# Antibody Fv design against a putative lumazine-binding protein

The target is a putative lumazine-binding protein from *Bordetella trematum*.

Target sequence: MNAHTQDFSDICDVLQHYFDGLYHGDLTRLAQVFHPQAVYATAVPHEPLILHMEAYFEIVKNRCSPAFKNEARIDEVLSIERVGPVTALAKVRCAIADKRFVDLLSLIRAGGRWQIMAKVFHYELEGGTVA

Starting Fv, numbered sequentially along each chain: VH: EVQLQESGPSLVKPSQTLSLTCSVTGDSISWFGWSWIRKFPGNKLEYMGYILGESITDYHPSLKSRISITRDTSKNQYYLQLNSVTTEDTATYYCASVSGEVWGAGTTVTVSS VL: DIVLTQSPATLSVTPGDSVSLSCRASQSVTNNLHWYQQKSHESPRLLIKYTSTRVSGIPSRFSGSGSGTDFTLSINSVETEDFGMYFCQQTYGNKHTFGGGTKLEIK

A model of the two together, with the target as the first chain:
């Protein structure tokens, strides 16, 4: 197996831990795939929200997980693009409650590990009631 | 490579506070969380708790009233405090990454008069 | 709390035997079940993470299987260096617990 094939497999494993970590609210699983200095960012719905990992993990800790609510999973890898031996961009889809996310996950390889260095995302609400 | 080393007293009197330090050396910048585990006489392991980042902690329910795990990032250390110890706290104490991939060598603490 | 019950408590075997160690959870832990080896006077060593993923450097004779509440660590053709304690650990959600352990000893 060449280094190129192994890197895609390793990145897919990171993405699977990301999906499982979010679905179950599993902080220690997410901690294994996020770089400690990673950034969480979105400008949805109106103004930028930019968090470092501790603040993001507090959100995950304090919410009721999709798994606890028995929500359906819609996890999907849309693309993985590598840029040289230590840099990649993954585009993925997932859901939490009525939010439907498309995440742009920037990854770096350091210390023998692929880790998410930035999570920048958009979401749309599924369903709703016009009053 | 990341290495962990526990330090602290080997003997503590009942009712006192047990204080241990875990020193992290090597490339630790990519590691997010650290935990304390202990092994009792009789080969039983207990997960005591973890710290993620600076302040996100979770503790074993039976210890929650008397345990504290803290971190000093400038020293690359994290700490265990266990208040009001009894002889039942006699154990070998380990620090580890929360993934369980890296462990310290362990330090044996005896609680005795 | 999630209780992990390991069986048997002690397993006596001859080198070359193939063995299976059981870990049963009181409720589903999904795939969040991990296996450790601890030899006398050593720190625990992670063997298998997330039910079936062998950690780098762990011999291929170790494998894990199962899901939900029932998990198995298999050792194909036990070697003399394999004797010691084996623990399962669950990390479902943010709570972590260990099983009571299985001692693998020479017959």
């Amino acid at each position: 197996m060449n280094a190129h094939t192994q890197d895609f497999s390793d990145i897919c494993d990171v993405l699977q831990h990301y999906f499982d970590g979010l679905y179950h609210g599993d902080l220690t699983r997410l901690a294994q795939v996020f770089h400690p200095q990673a950034v969480y960012a979105t400008a949805v719905p109106h103004e930028p929200l930019i968090l470092h990992m501790e603040a993001y993990f507090e959100i995950v800790k304090n919410r009721c997980s999709p798994a606890f609510k028995n929500e359906a999973r819609i996890d999907e890898v849309l693309s993985i693009e590598r840029v040289g031996p230590v840099t990649a961009l993954a585009k993925v889809r997932c859901a939490i409650a009525d939010k439907r996310f498309v995440d742009l996950l920037s990854l770096i390889r350091a210390g023998g590990r692929w880790q998410i260095m930035a999570k920048v995302f958009h979401y749309e609400l599924e369903g709703g009631t016009v009053a | 490579e990341v290495q962990l080393q526990e330090s602290g007293p080997s003997l503590v009197k009942p009712s006192q506070t047990l204080s241990l330090t875990c020193s992290v050396t090597g490339d630790s910048i990519s590691w997010f969380g650290w935990s304390w585990i202990r092994k009792f006489p009789g080969n039983k392991l207990e997960y005591m708790g973890y710290i993620l980042g600076e302040s996100i902690t979770d503790y074993h329910p039976s210890l929650k009233s008397r345990i504290s795990i803290t971190r000093d990032t400038s020293k690359n250390q994290y700490y265990l405090q266990l208040n009001s110890v009894t002889t039942e706290d006699t154990a070998t104490y380990y620090c580890a990454s929360v993934s369980g991939e890296v462990w310290g060598a362990g330090t044996t603490v005896t609680v005795s008069s | 709390d999630i209780v992990l019950t390991q069986s048997p408590a002690t397993l006596s075997v001859t080198p070359g035997d193939s063995v299976s160690l059981s870990c049963r959870a009181s409720q589903s832990v999904t795939n969040n079940l991990h296996w450790y080896q601890q030899k006398s006077h050593e720190s625990p060593r992670l063997l298998i993470k997330y039910t079936s993923t062998r950690v780098s450097g762990i011999p291929s004779r170790f494998s894990g299987s199962g899901s939900g509440t029932d998990f198995t660590l298999s050792i194909n053709s036990v070697e003399t260096e394999d004797f010691g304690m084996y623990f399962c650990q669950q990390t479902y959600g943010n709570k972590h617990t260990f099983g009571g352990g299985t001692k693998l000893e020479i017959k």

All structures are computed, and each edit's effect is inferred from the modelled interface rather than measured.

## 1. VL Y50R + N94Y

With VL Y50R + N94Y, predicted binding is far weaker. In the parent sequence, VL Tyr50 lies against target His17 and Arg29 and hydrogen-bonds to Gln32, while VL Asn94 bonds to the backbone of target Leu27. The variant cannot be placed reliably and is discarded. Repulsion from Arg29 or crowding near Leu27 could be responsible.

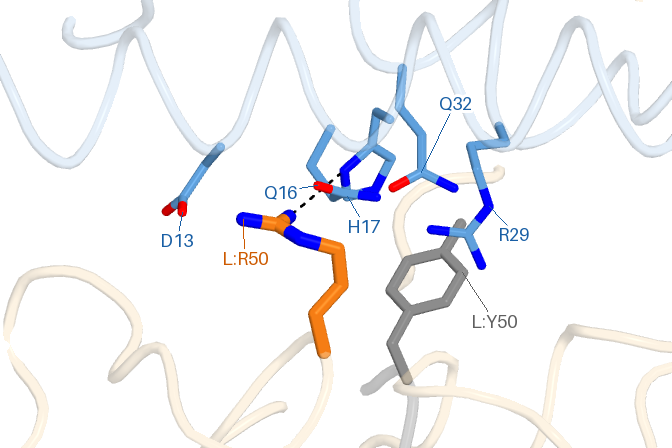
VL Y50R near target His17, Arg29 and Gln32, with the old side chain gray, the new one orange and target residues blue. These views use one predicted model apiece and draw its polar contacts as dashes; the text follows the consensus of the predictions, so the two can differ.

## 2. VH S55D + V98I

VH S55D + V98I ranks far lower and is dropped. VH Ser55 hydrogen-bonds to target Glu54 through both backbone and side chain, and VH Val98 rests on target Thr28. No dependable pose remains. Aspartate may repel Glu54, though the larger isoleucine could also contribute.

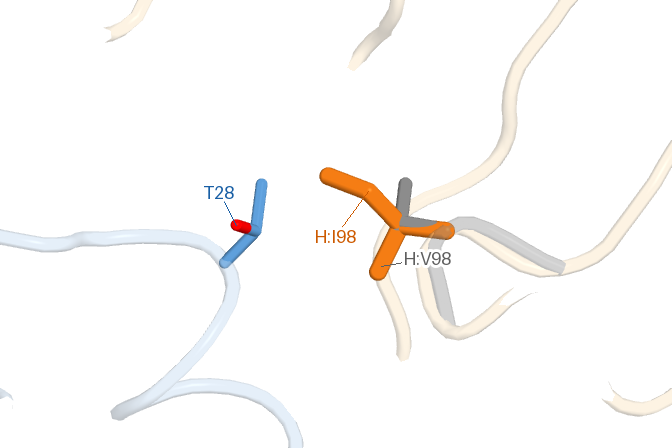
VH V98I beside target Thr28, overlaid on the parent pose.

## 3. VH S30Q + VL G93K

Predicted affinity decreases sharply with VH S30Q + VL G93K. The backbone of VH Ser30 bonds to target Arg113 and Gln115, while VL Gly93 only grazes target Asp26. Both replacements are longer and may not fit, but the modelled complex is too uncertain to tell. The parent sequence stands.

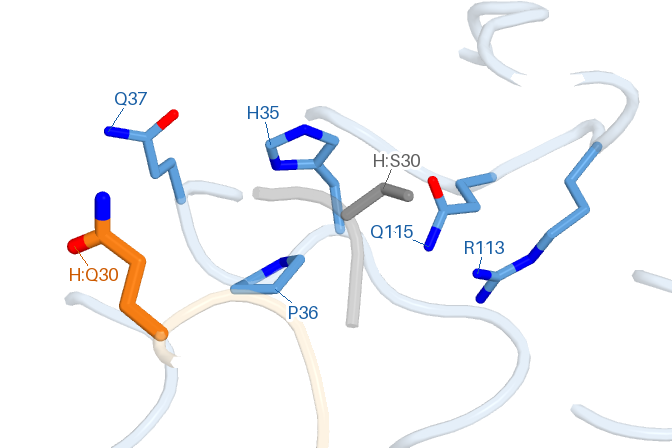
VH S30Q near target Arg113 and Gln115, overlaid on the parent pose.

## 4. VH Y50S

VH Y50S is computed to be strongly unfavorable and is rejected. Tyr50, in CDR-H2, sits against target Thr28, and this edit alone leaves the Fv without a credible placement. Serine keeps a hydroxyl but loses the ring, suggesting that aromatic bulk matters here.

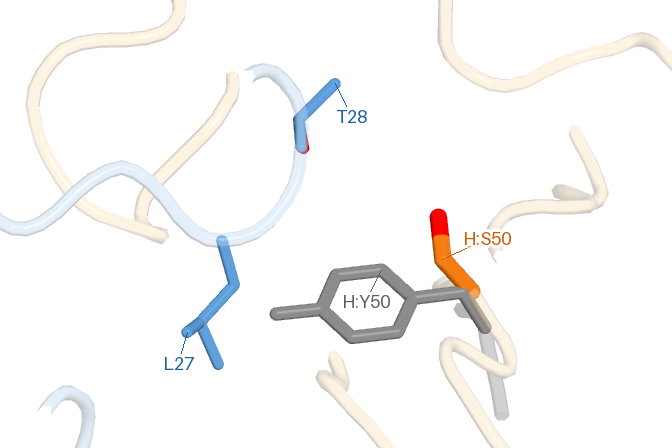
VH Y50S beside target Leu27 and Thr28.

## 5. VH S30N + W31I

Predicted affinity increases with VH S30N + W31I, which becomes the parent sequence. VH Asn30 keeps the backbone bond to target Gln115 and loses the one to Arg113, while its amide reaches the backbone of Ala110. VH Ile31, like the tryptophan, only brushes target Pro36 and Arg113. Either the new bond or the reduced bulk may help.

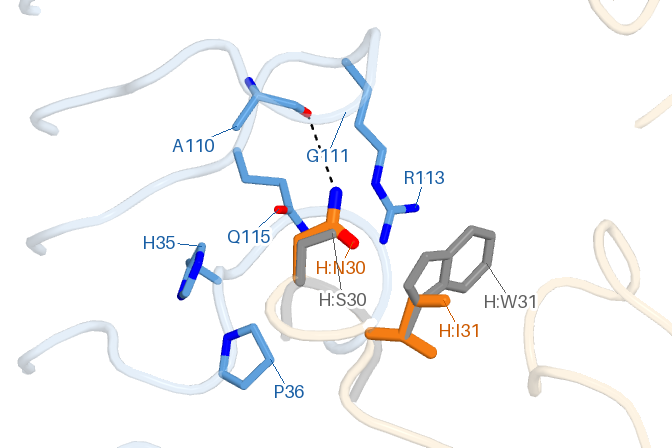
VH S30N + W31I near target Pro36, Ala110, Arg113 and Gln115.

## 6. VH I56P + VL N32F

For VH I56P + VL N32F, predicted binding is much weaker, and neither edit is kept. VH Ile56 nestles against target Glu54, Phe57 and Glu58, and VL Asn32 hydrogen-bonds to target Arg29. The variant has no trustworthy pose. Proline may distort CDR-H2, and phenylalanine cannot supply the hydrogen bond.

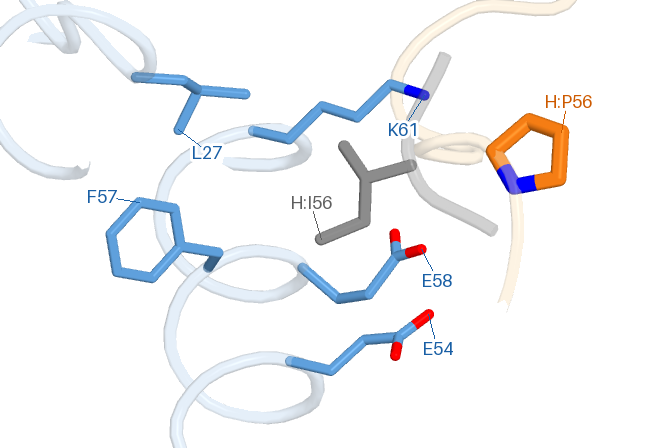
VH I56P near target Glu54, Phe57 and Glu58, overlaid on the parent pose.

## 7. VH E54K

VH E54K ranks higher and is carried forward. Both the old and new CDR-H2 residues bond through their backbone to target Glu54. A positive charge plausibly suits this acidic neighbor better than a negative one, although no salt bridge appears.

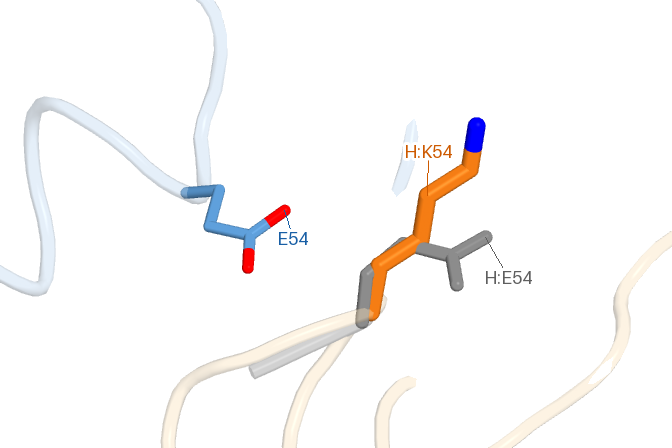
VH E54K beside target Glu54.

## 8. VH K54Y

Predicted affinity is far lower with VH K54Y, so lysine stays. The parent's backbone bond to target Glu54 gives way to an unresolved binding mode. Because glutamate is tolerated, losing the positive charge seems an insufficient explanation, and the position may need a flexible side chain rather than a bulky ring.

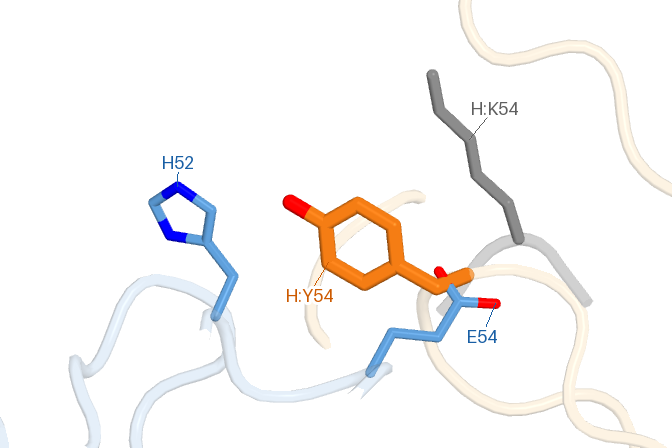
VH K54Y near target His52 and Glu54, overlaid on the parent pose.

## 9. VH F32Y + L52V

VH F32Y + L52V is computed to be highly unfavorable and is set aside. VH Phe32 contacts target Ala31, Pro36, Met53 and Phe57, and VH Leu52 meets Leu27, Ala31 and Phe57. The variant finds no convincing position. This hydrophobic patch may resist the added hydroxyl, or valine may be too short to fill it.

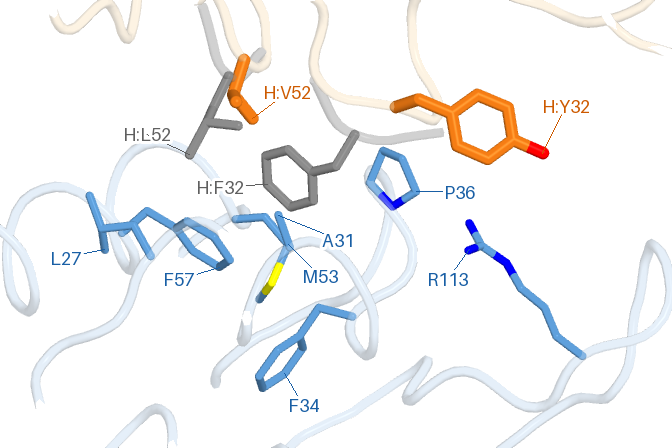
VH F32Y + L52V among target Leu27, Ala31, Pro36, Met53 and Phe57, overlaid on the parent pose.

## 10. VH N30S + I31Y

With VH N30S + I31Y, predicted binding is weaker, and the parent sequence is retained. In the current parent, the backbone of VH Asn30 bonds to target Arg113 and Gln115, as does that of serine. VH Tyr31, like isoleucine, merely skims target Pro36 and Arg113. These local contacts do not explain the decline, but farther away VH Thr57 loses its backbone bond to target Lys61.

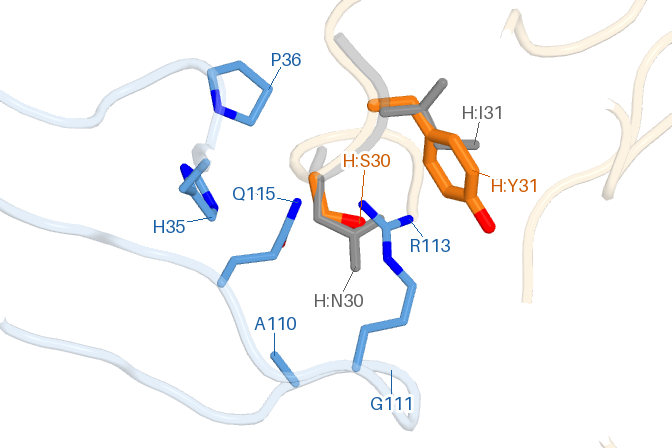
VH N30S + I31Y near target Pro36, Arg113 and Gln115.

## 11. VH L52A + S55N

Predicted affinity decreases steeply with VH L52A + S55N, which is not adopted. VH Leu52 covers target Leu27, Ala31 and Phe57, and VH Ser55 bonds to target Glu54, whereas the variant's contacts cannot be assigned reliably. Alanine may leave a cavity, and asparagine may not reproduce serine's bonding geometry.

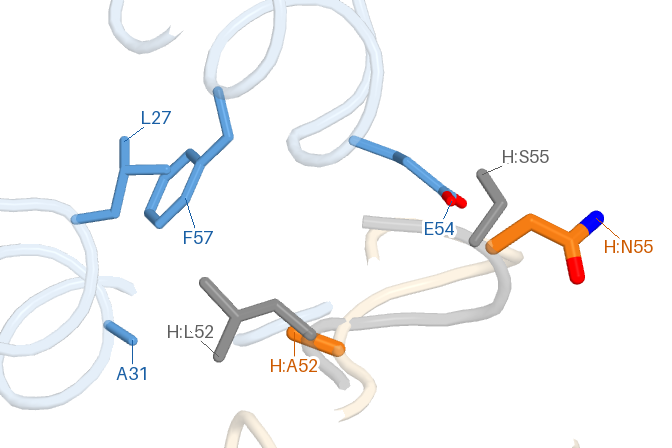
VH L52A + S55N near target Leu27, Ala31, Glu54 and Phe57, overlaid on the parent pose.

## 12. VH N30H + VL Y50H

VH N30H + VL Y50H ranks lower and is discarded. VH His30 keeps the backbone bond to target Gln115 but leans against Arg113 instead of bonding to it. VL His50 still meets target His17, replaces packing against Arg29 with a hydrogen bond, and loses Gln32. Elsewhere, VH Val98 leaves target Thr28. A new salt bridge from VH Glu101 to target Arg113 apparently does not compensate.

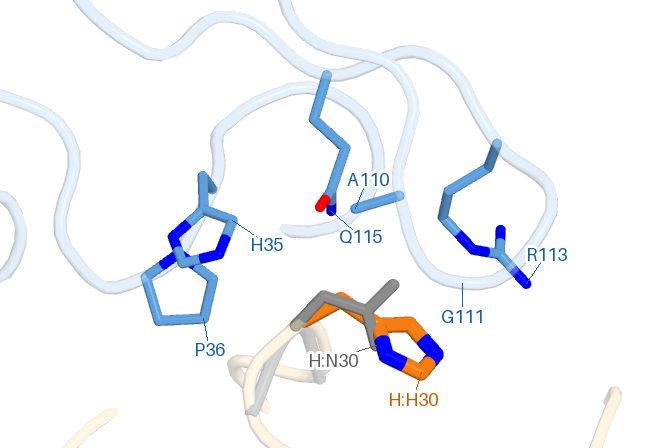
VH N30H near target Arg113 and Gln115.

## 13. VH I29L + S99T

Predicted affinity is essentially unchanged by VH I29L + S99T, so the parent sequence remains. VH residue 29 stays marginally in contact with target His35 and Pro36 while losing Gln37, and VH Thr99 rests against target Gln32 as serine does. These conservative edits seem to preserve the fit.

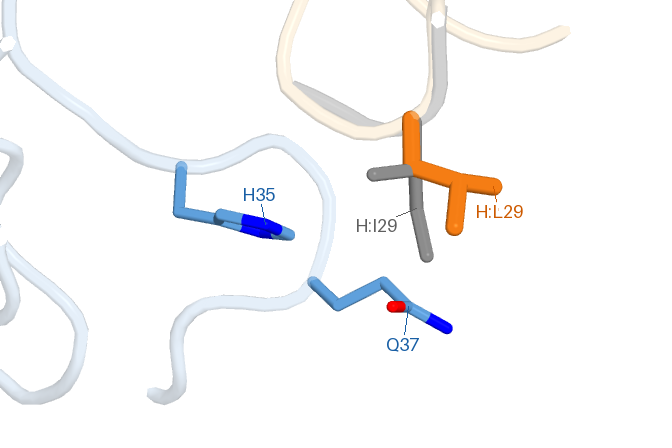
VH I29L near target His35 and Gln37.

## 14. VH I29S + VL T30V

With VH I29S + VL T30V, predicted binding is stronger, and both edits are kept. VH Ser29 retains light contact with target His35 and Pro36 but not Gln37. VL Val30 settles against target His24, which threonine only grazes. Exchanging a hydroxyl for a methyl may improve this packing, though neither edit is tested alone.

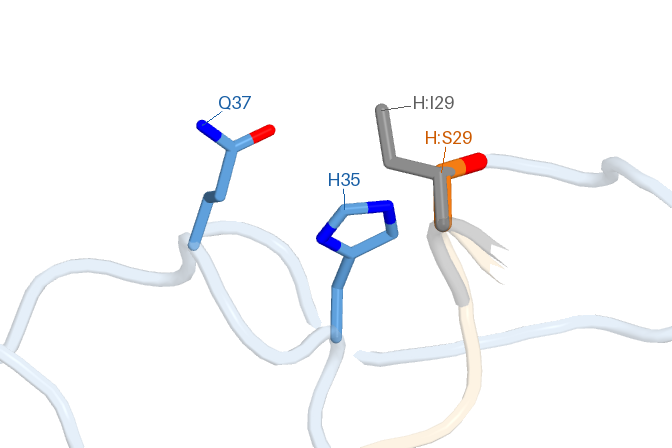
VH I29S near target His35 and Gln37.

## The final design and the target's preferences

The best design carries VH I29S + S30N + W31I + E54K and VL T30V, and ranks far higher than the start, with a confidently predicted interface.

Final sequence: VH: EVQLQESGPSLVKPSQTLSLTCSVTGDSSNIFGWSWIRKFPGNKLEYMGYILGKSITDYHPSLKSRISITRDTSKNQYYLQLNSVTTEDTATYYCASVSGEVWGAGTTVTVSS VL: DIVLTQSPATLSVTPGDSVSLSCRASQSVVNNLHWYQQKSHESPRLLIKYTSTRVSGIPSRFSGSGSGTDFTLSINSVETEDFGMYFCQQTYGNKHTFGGGTKLEIK

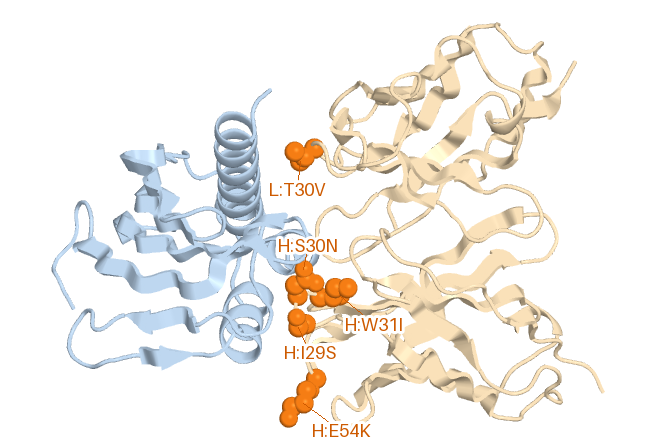
The final complex, with the target pale blue, the Fv pale orange and side chains differing from the start as orange spheres.

The predictions favor preserving the center of the interface. VH Phe32, Leu52 and Ile56 supply hydrophobic side chains around target Phe57, while VH Tyr50, Val98 and VL His96 surround target Thr28. On the polar side, VH Ser55 offers a small hydroxyl to target Glu54, VL Asn32 bonds to Asp26 and Arg29, and VL Tyr50 spans His17, Arg29 and Gln32.

The edges allow more change. The predictions favor lysine at VH 54 and, as pairs, VH Asn30 with Ile31 and VH Ser29 with VL Val30. The clearest edits to avoid are serine at VH 50 and tyrosine at VH 54. Shortening VH Leu52, putting proline at VH 56 and placing like charges beside target Glu54 or Arg29 also appear unfavorable, although that evidence comes from paired edits.